Interface review of a minibinder against an Amycolatopsis anti-sigma factor antagonist

The starting design is a helical minibinder of 91 residues that sits with its first and fifth helices against the target, an anti-sigma factor antagonist from Amycolatopsis. All structures and outcomes here come from computation, and no affinity has been measured.

Target sequence: MAAAGSRILMHDGRMAAPSDRPQAEPPPAHAMTVSAEHRGRDVVLTATGELDVATLPKLRGLIRLALVDRPRLLVLDLSELRFISSSGLGLLAGTHREAAPAELRVVAGTAVRRVMAFTDLLEFLNVYSTMEEALTDAG

Starting design: SSPWSRAVRGVQKLAANPYDEDNVMEALKQIIEFARSEGDLETAEALEEALEKFAKGEITKKELAESIEPYAEKTENERLALLIEIFIGSL

Modelled complex:
């Protein structure tokens, strides 16, 4: 199976015999996934993994996409994010300034809140400890 | 459903599960359909050619991204540019 045959739904490898695809590489430890959920007039983006220079374009694009239809709220659930770089923090600050008419709300776990505490972002951004708090705050 | 909403769902599904190559192919297919629906046939044809090469194993994900990236900057359709940018960022 020279080409992609042994990679039928598995990746990484070429012509390897027993386990396919030496190219079925594990995801990078810093990879990020983002899921989107629409809740009426609100959009929730949930990011898992690490937000850094390499992964920032994906989240930035999804934020811009969420804002196209002018939601009431954009909620960024970062509670499962293991790491956020200074460029990631800059994205949050920029989004907050540019989200209007949408309101940006951020759910941050301990790791992200600790990093934000060394900056003015906890006061600048609308930061919550849980999704429930973020969705129910009347403003 | 509209071509826009199908393309949006395609890139969202890809972003949530980027390691499934079916999501790569489906997202790009929906972006192509959106480009056609908006009248940007140049972008649609370029992306379709890139999709065909990728499906045949003739180019890698990196080469796919490089081949279509110019169209994100070139197209006058802001929604189309955004979809292409998210697609590339999910590869």
């Amino acid at each position: 199976m020279a080409a992609a045959g042994s990679r039928i739904l598995m990746h990484d490898g070429r012509m390897a015999a027993p386990s396919d695809r030496p190219q079925a590489e594990p995801p990078p430890a810093h990879a990020m996934t983002v899921s989107a959920e629409h809740r009426g007039r609100d959009v929730v983006l949930t990011a898992t993994g690490e937000l850094d220079v390499a992964t920032l374009p994906k989240l930035r694009g999804l934020i811009r996409l969420a804002l196209v239809d002018r939601p009431r709220l954009l909620v960024l659930d970062l509670s499962e994010l293991r790491f956020i770089s200074s460029s990631g923090l800059g994205l949050l600050a920029g989004t907050h300034r540019e989200a209007a008419p949408a309101e940006l709300r951020v759910v941050a776990g301990t790791a992200v809140r600790r990093v934000m505490a060394f900056t003015d972002l906890l006061e600048f951004l609308n930061v919550y400890s849980t999704m429930e708090e973020a969705l129910t705050d009347a403003g | 459903s509209s071509p826009w909403s199908r393309a949006v769902r395609g890139v969202q599904k890809l972003a949530a599960n980027p390691y499934d190559e079916d999501n790569v192919m489906e997202a790009l297919k929906q972006i192509i359909e959106f480009a056609r629906s908006e009248g940007d046939l140049e972008t649609a044809e370029a992306l379709e050619e890139a999709l065909e090469k990728f499906a045949k194993g003739e180019i890698t994900k990196k080469e796919l991204a490089e081949s279509i990236e110019p169209y994100a900057e070139k197209t006058e359709n802001e929604r189309l540019a955004l979809l292409i940018e998210i697609f590339i960022g999910s590869l």

On binder helix 5, L82 and I86 cover a helical patch formed by target G61, L62, R64 and L65, while E85 and R79 make salt bridges to target R64 and D69, respectively. On binder helix 1, W4 and V8 also meet target L65, Q12 rests against target A36, and A15 and A16 form backbone hydrogen bonds with the target strand at V34. In the following binder loop, P18 touches target T33 and Y19 touches target P27. Each candidate is compared with the working design, meaning the best one so far.

The L82V variant looks, in prediction, like a worse binder than the starting design. Leucine on helix 5 spans target G61, R64 and L65, whereas valine misses G61, and binder A15 also loses target L62. The shorter side chain probably fills the patch less well, and leucine stays.

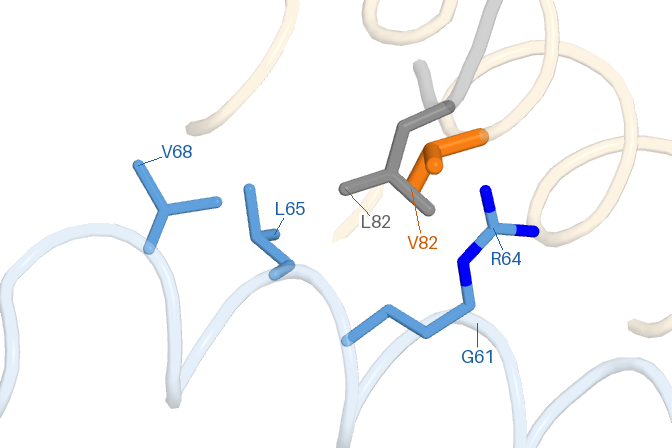
L82V beside target G61, R64, L65 and V68, with the old side chain in gray, the new one in orange and target residues in blue. Dashes in these pictures mark polar contacts in a single prediction; the text goes by what most predictions agree on, which may be fewer bonds.

If the binder undergoes E21P, its complex with the target is predicted to form far more readily. The glutamate in helix 2 has no steady partner, but proline lies against target P22, Q23 and A24, a loop that may suit a compact, uncharged ring. The pose also shifts: binder W4, R9 and V11 gain packing, while A15 loses its bond to target V34 and I86 loses target L62. The gain therefore need not all be local. E21P enters the working design.

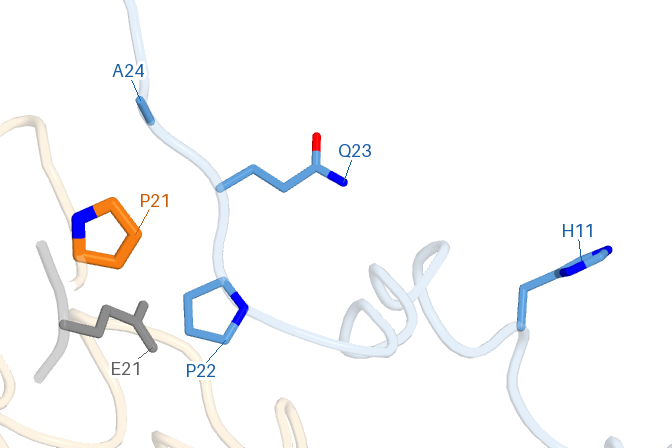
E21P with target H11, P22, Q23 and A24.

In terms of predicted binding, the A55E variant is essentially unchanged. The alanine on helix 3 only grazes target R21 and P22, and glutamate finds no lasting contact, so there seems little to lose. Alanine stays.

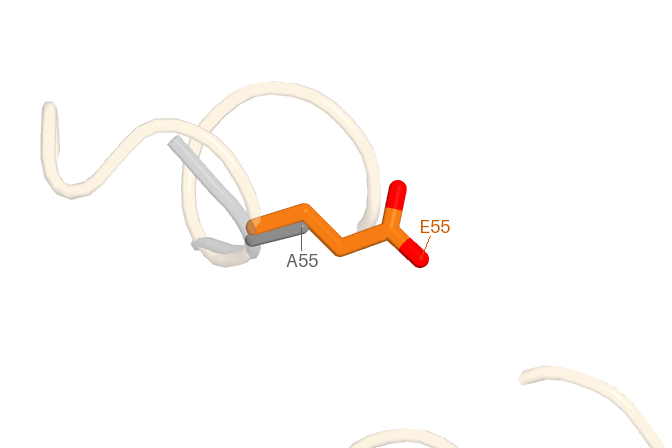
A55E, with the old binder laid onto the new pose and no target residue near enough to draw.

In the G89A variant, the modelled bond with the target is stronger than in the working design. Glycine on helix 5 holds no steady contact, whereas alanine's methyl group reaches target P57 and K58. Binder A15 regains its backbone bond to target V34 and I86 regains target L62, though W4 and R9 lose contacts with target D69 and H38. Alanine plausibly fills a small gap and steadies the helix. G89A is carried forward.

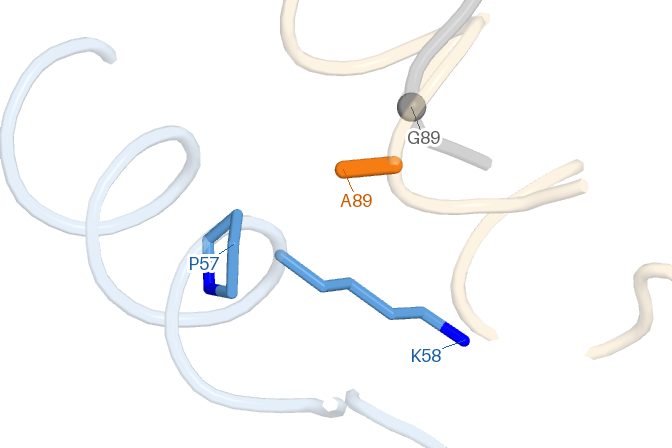
G89A with target P57 and K58.

If we introduce L82P, we can expect much looser binding. Proline touches target R64 and L65 just as leucine does, and binder R79 and L83 even gain contacts. Farther away, binder A15 loses a hydrogen bond to target K58, and binder Y19 and K61 lose their bonds to target E25. Proline lacks the amide hydrogen that a helix needs, so it may distort helix 5 and unsettle the wider fit. It is set aside.

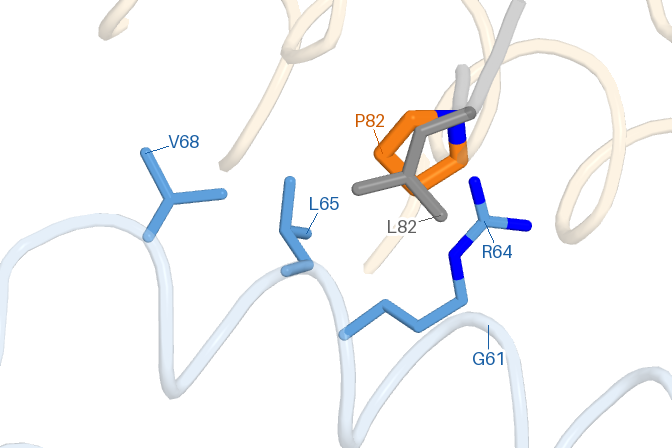
L82P with target G61, R64, L65 and V68.

If the binder takes on A15G, its engagement with the target is expected to be preserved. This helix 1 residue stops touching target L62 but keeps its backbone bonds to target V34 and K58, and binder Q12 gains a hydrogen bond to target H38. The methyl group appears dispensable, but removing it brings no advantage, so it remains.

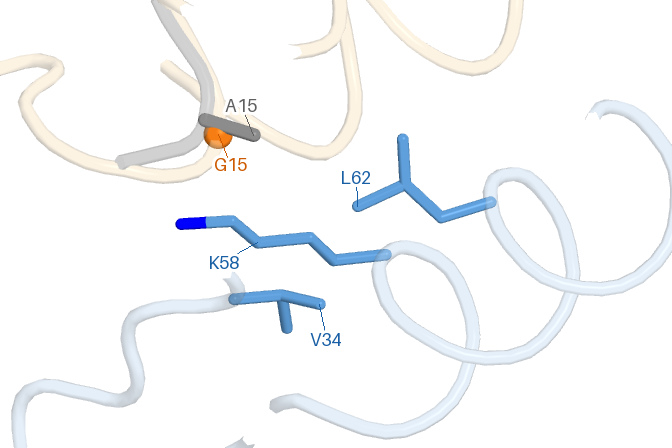
A15G with target V34, K58 and L62.

The I86Y variant is modelled as a far worse binder than the working design. Isoleucine on helix 5 sits over target G61, L62 and L65, while tyrosine trades L62 for packing and a hydrogen bond with target R64. Helix 1 gains some contacts, but binder E85 loses its salt bridge to target R64, A89 leaves target P57, and A15 loses its bond to target V34. The ring is probably too bulky for this close approach between helices, and it is not kept.

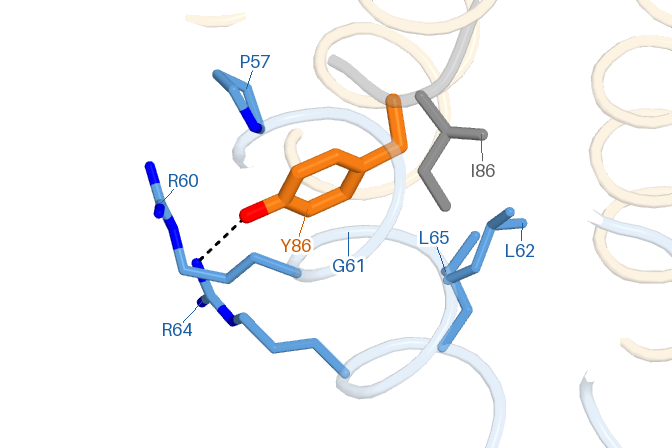
I86Y with target P57, R60, G61, L62, R64 and L65.

With A55Y, the complex is predicted to form about as readily as before. Alanine only brushes target P22, whereas tyrosine rests on target R21, and binder Q12 gains a hydrogen bond to target H38. These added contacts bring no evident benefit, and the mutation is left out.

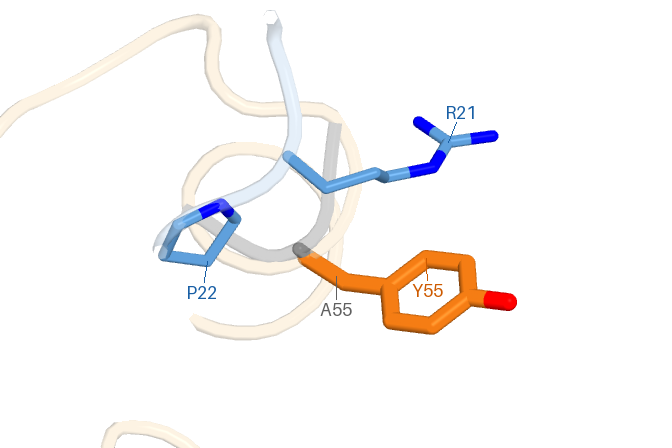
A55Y with target R21 and P22.

As for computed binding, the P70E variant is about the same. Neither residue at this helix 4 position makes steady contact with the target, and proline stays.

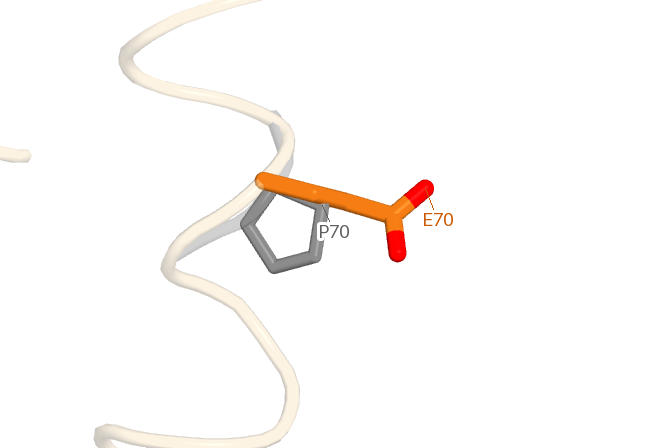
P70E, with no target residue close enough to show.

In the A16Y variant, the predicted bond with the target is about as strong as in the working design. Tyrosine on helix 1 keeps target S35 and adds T33, but binder positions 15 and 16 both lose their backbone bonds to target V34. The new packing may simply offset that loss. Alanine is retained.

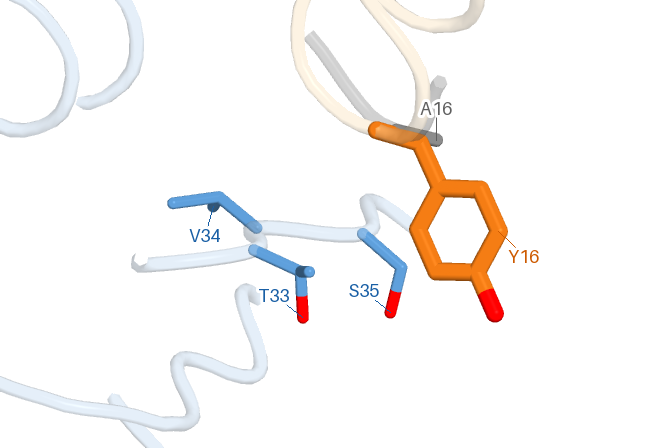
A16Y with target T33, V34 and S35.

Introducing E58D gives steady binding in the prediction. Neither acid engages the target from this binder loop, and the working design stands.

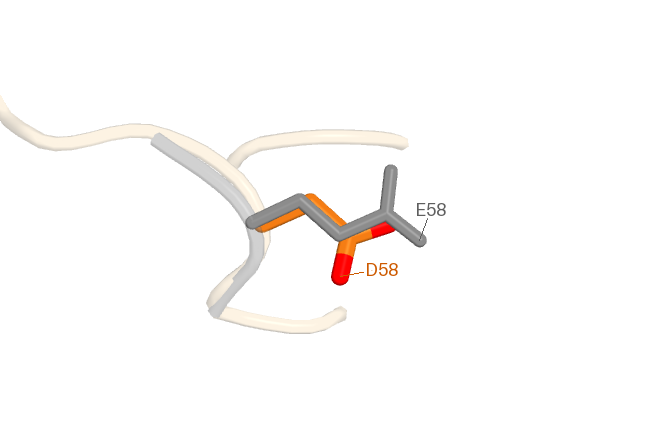
E58D, with no target residue within drawing range.

With F54Y, the binder's modelled engagement is preserved. Either ring on helix 3 lies against target P22, so the hydroxyl seems to add little, even though binder Q12 gains a hydrogen bond to target H38. Phenylalanine stays.

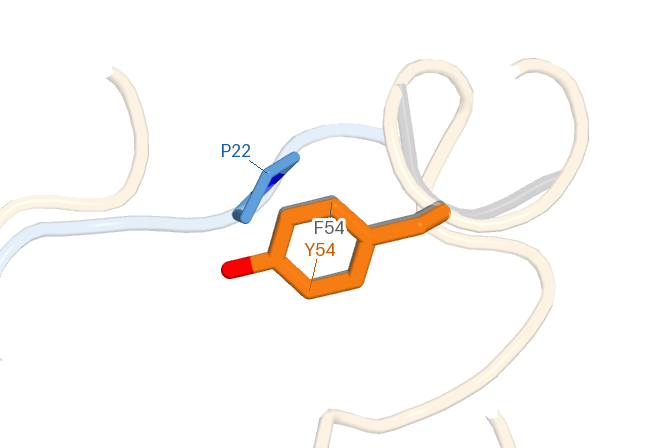
F54Y with target P22.

The D20N variant looks computationally like neither a better nor a worse binder than the working design. This binder loop position has no stable target partner with or without its charge, and the mutation is not adopted.

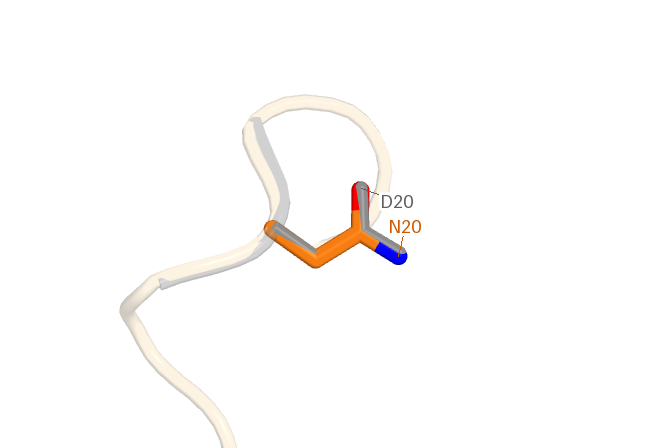
D20N, with no target residue near enough to appear.

If the binder undergoes I86T, its complex is expected to form more readily. Threonine covers the same target G61, L62 and L65 as isoleucine, so its own contacts do not explain the gain. On helix 1, binder W4 gains a hydrogen bond to target D69 and R9 both packs and hydrogen bonds with target H38, while V8 leaves target L65. A smaller side chain may let the binder settle more favorably, which would also fit the tyrosine result. I86T joins the working design.

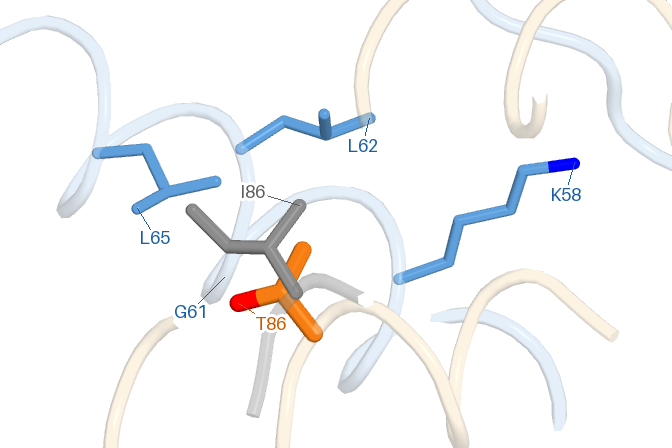
I86T with target K58, G61, L62 and L65.

In predicted binding, the R36E variant is effectively unchanged. Neither side chain on helix 2 holds on to the target, which probably explains why reversing the charge is tolerated. Arginine stays.

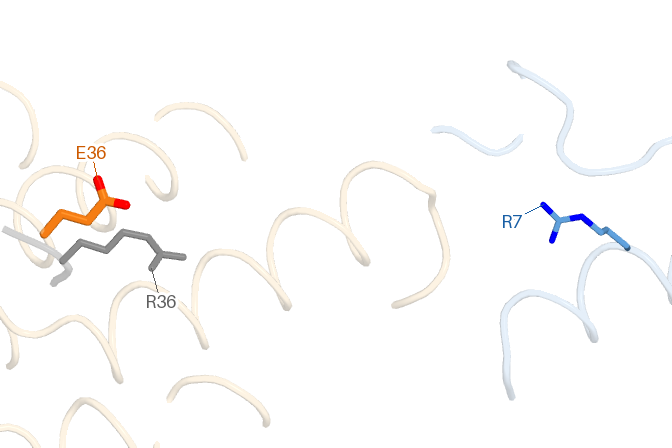
R36E with target R7.

In the P21E variant, the computed bond with the target is about as strong as in the working design. The restored glutamate gives up target P22, Q23 and A24 for a salt bridge to target R21. The pose shifts, and binder Y19, F54 and E85 lose contacts with target P28, P22 and R64, respectively. The new salt bridge, absent at the start, may compensate, or A89 and T86 may have made proline less necessary. Proline stays, but its advantage appears to depend on context.

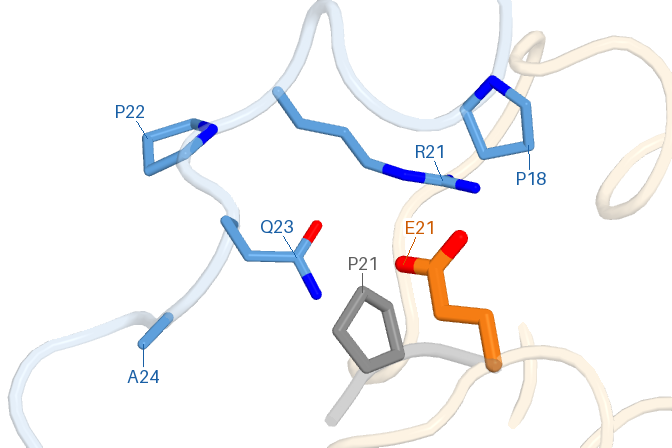
P21E with target P18, R21, P22, Q23 and A24.

If we introduce L83M, predicted binding holds steady. Both hydrophobic side chains reach target L65 from helix 5 and seem interchangeable there. Leucine is kept.

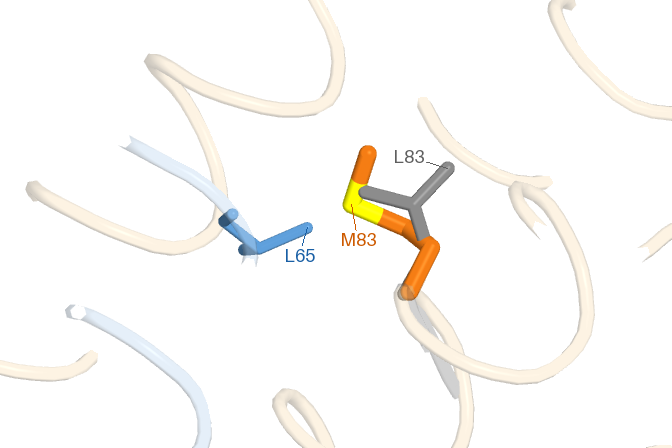
L83M with target L65.

If the binder takes on L51F, its engagement is expected to hold. Neither leucine nor the larger ring makes lasting target contact from helix 3, so the working design remains as it is.

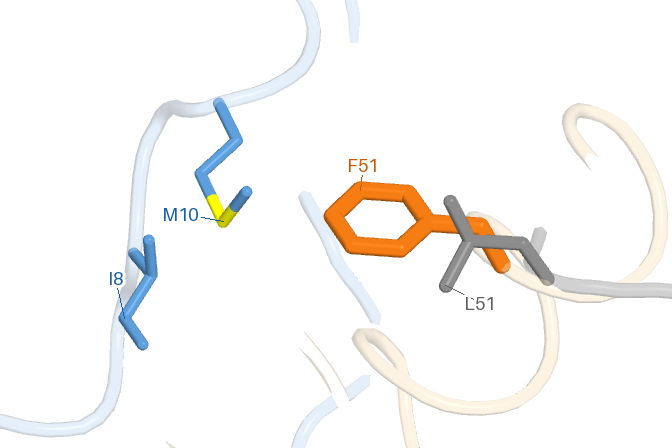
L51F with target I8 and M10.

The R79V variant is predicted to bind neither better nor worse than the working design. Valine on helix 5 touches target V68 as arginine does, and binder W4 adds packing against target D69. The charge appears unnecessary in this pose, but the mutation offers no gain and is not taken up.

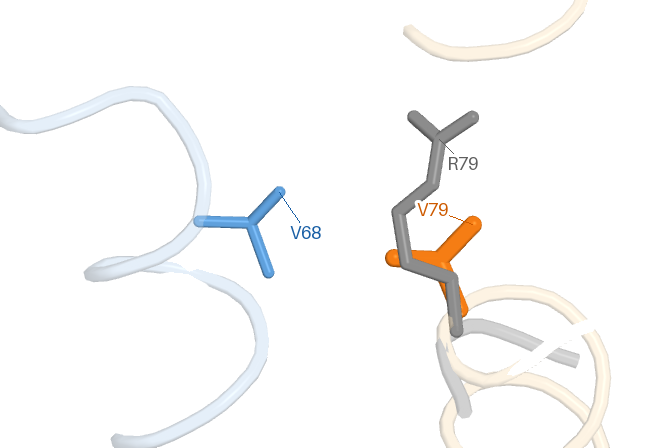
R79V with target V68.

The best design overall is E21P/I86T/G89A, which has a confidently modelled interface and is predicted to bind far better than the start.

Final sequence: SSPWSRAVRGVQKLAANPYDPDNVMEALKQIIEFARSEGDLETAEALEEALEKFAKGEITKKELAESIEPYAEKTENERLALLIETFIASL

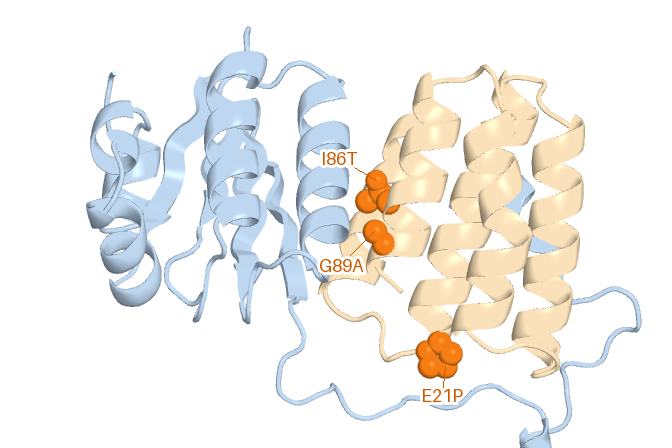
The whole final complex, with the target in pale blue, the binder in pale orange and the side chains that differ from the start as orange spheres.

The predictions favor an intact binder helix 5 fitted closely to the target helix running from P57 to V68. They prefer leucine at binder position 82, over target R64 and L65; a compact threonine at 86, over target G61, L62 and L65; and alanine rather than glycine at 89, against target P57 and K58. Binder E85 adds a salt bridge to target R64, and on helix 1, W4 meets target L65, V68 and D69 while R9 and Q12 hold target H38, though none of these binder positions is varied here. Small residues at binder 15 and 16 preserve the backbone bonds to target V34.

Along the target loop from P22 to P28, the models place binder Y19, P21 and an aromatic ring at 54, with proline helping greatly in one background and matching glutamate in another. Mutations at positions without steady target contact make little predicted difference, as do added rings at binder 16 and 55. What the predictions disfavor is shortening binder 82 to valine and, much more strongly, placing proline at 82 or a bulky tyrosine at 86.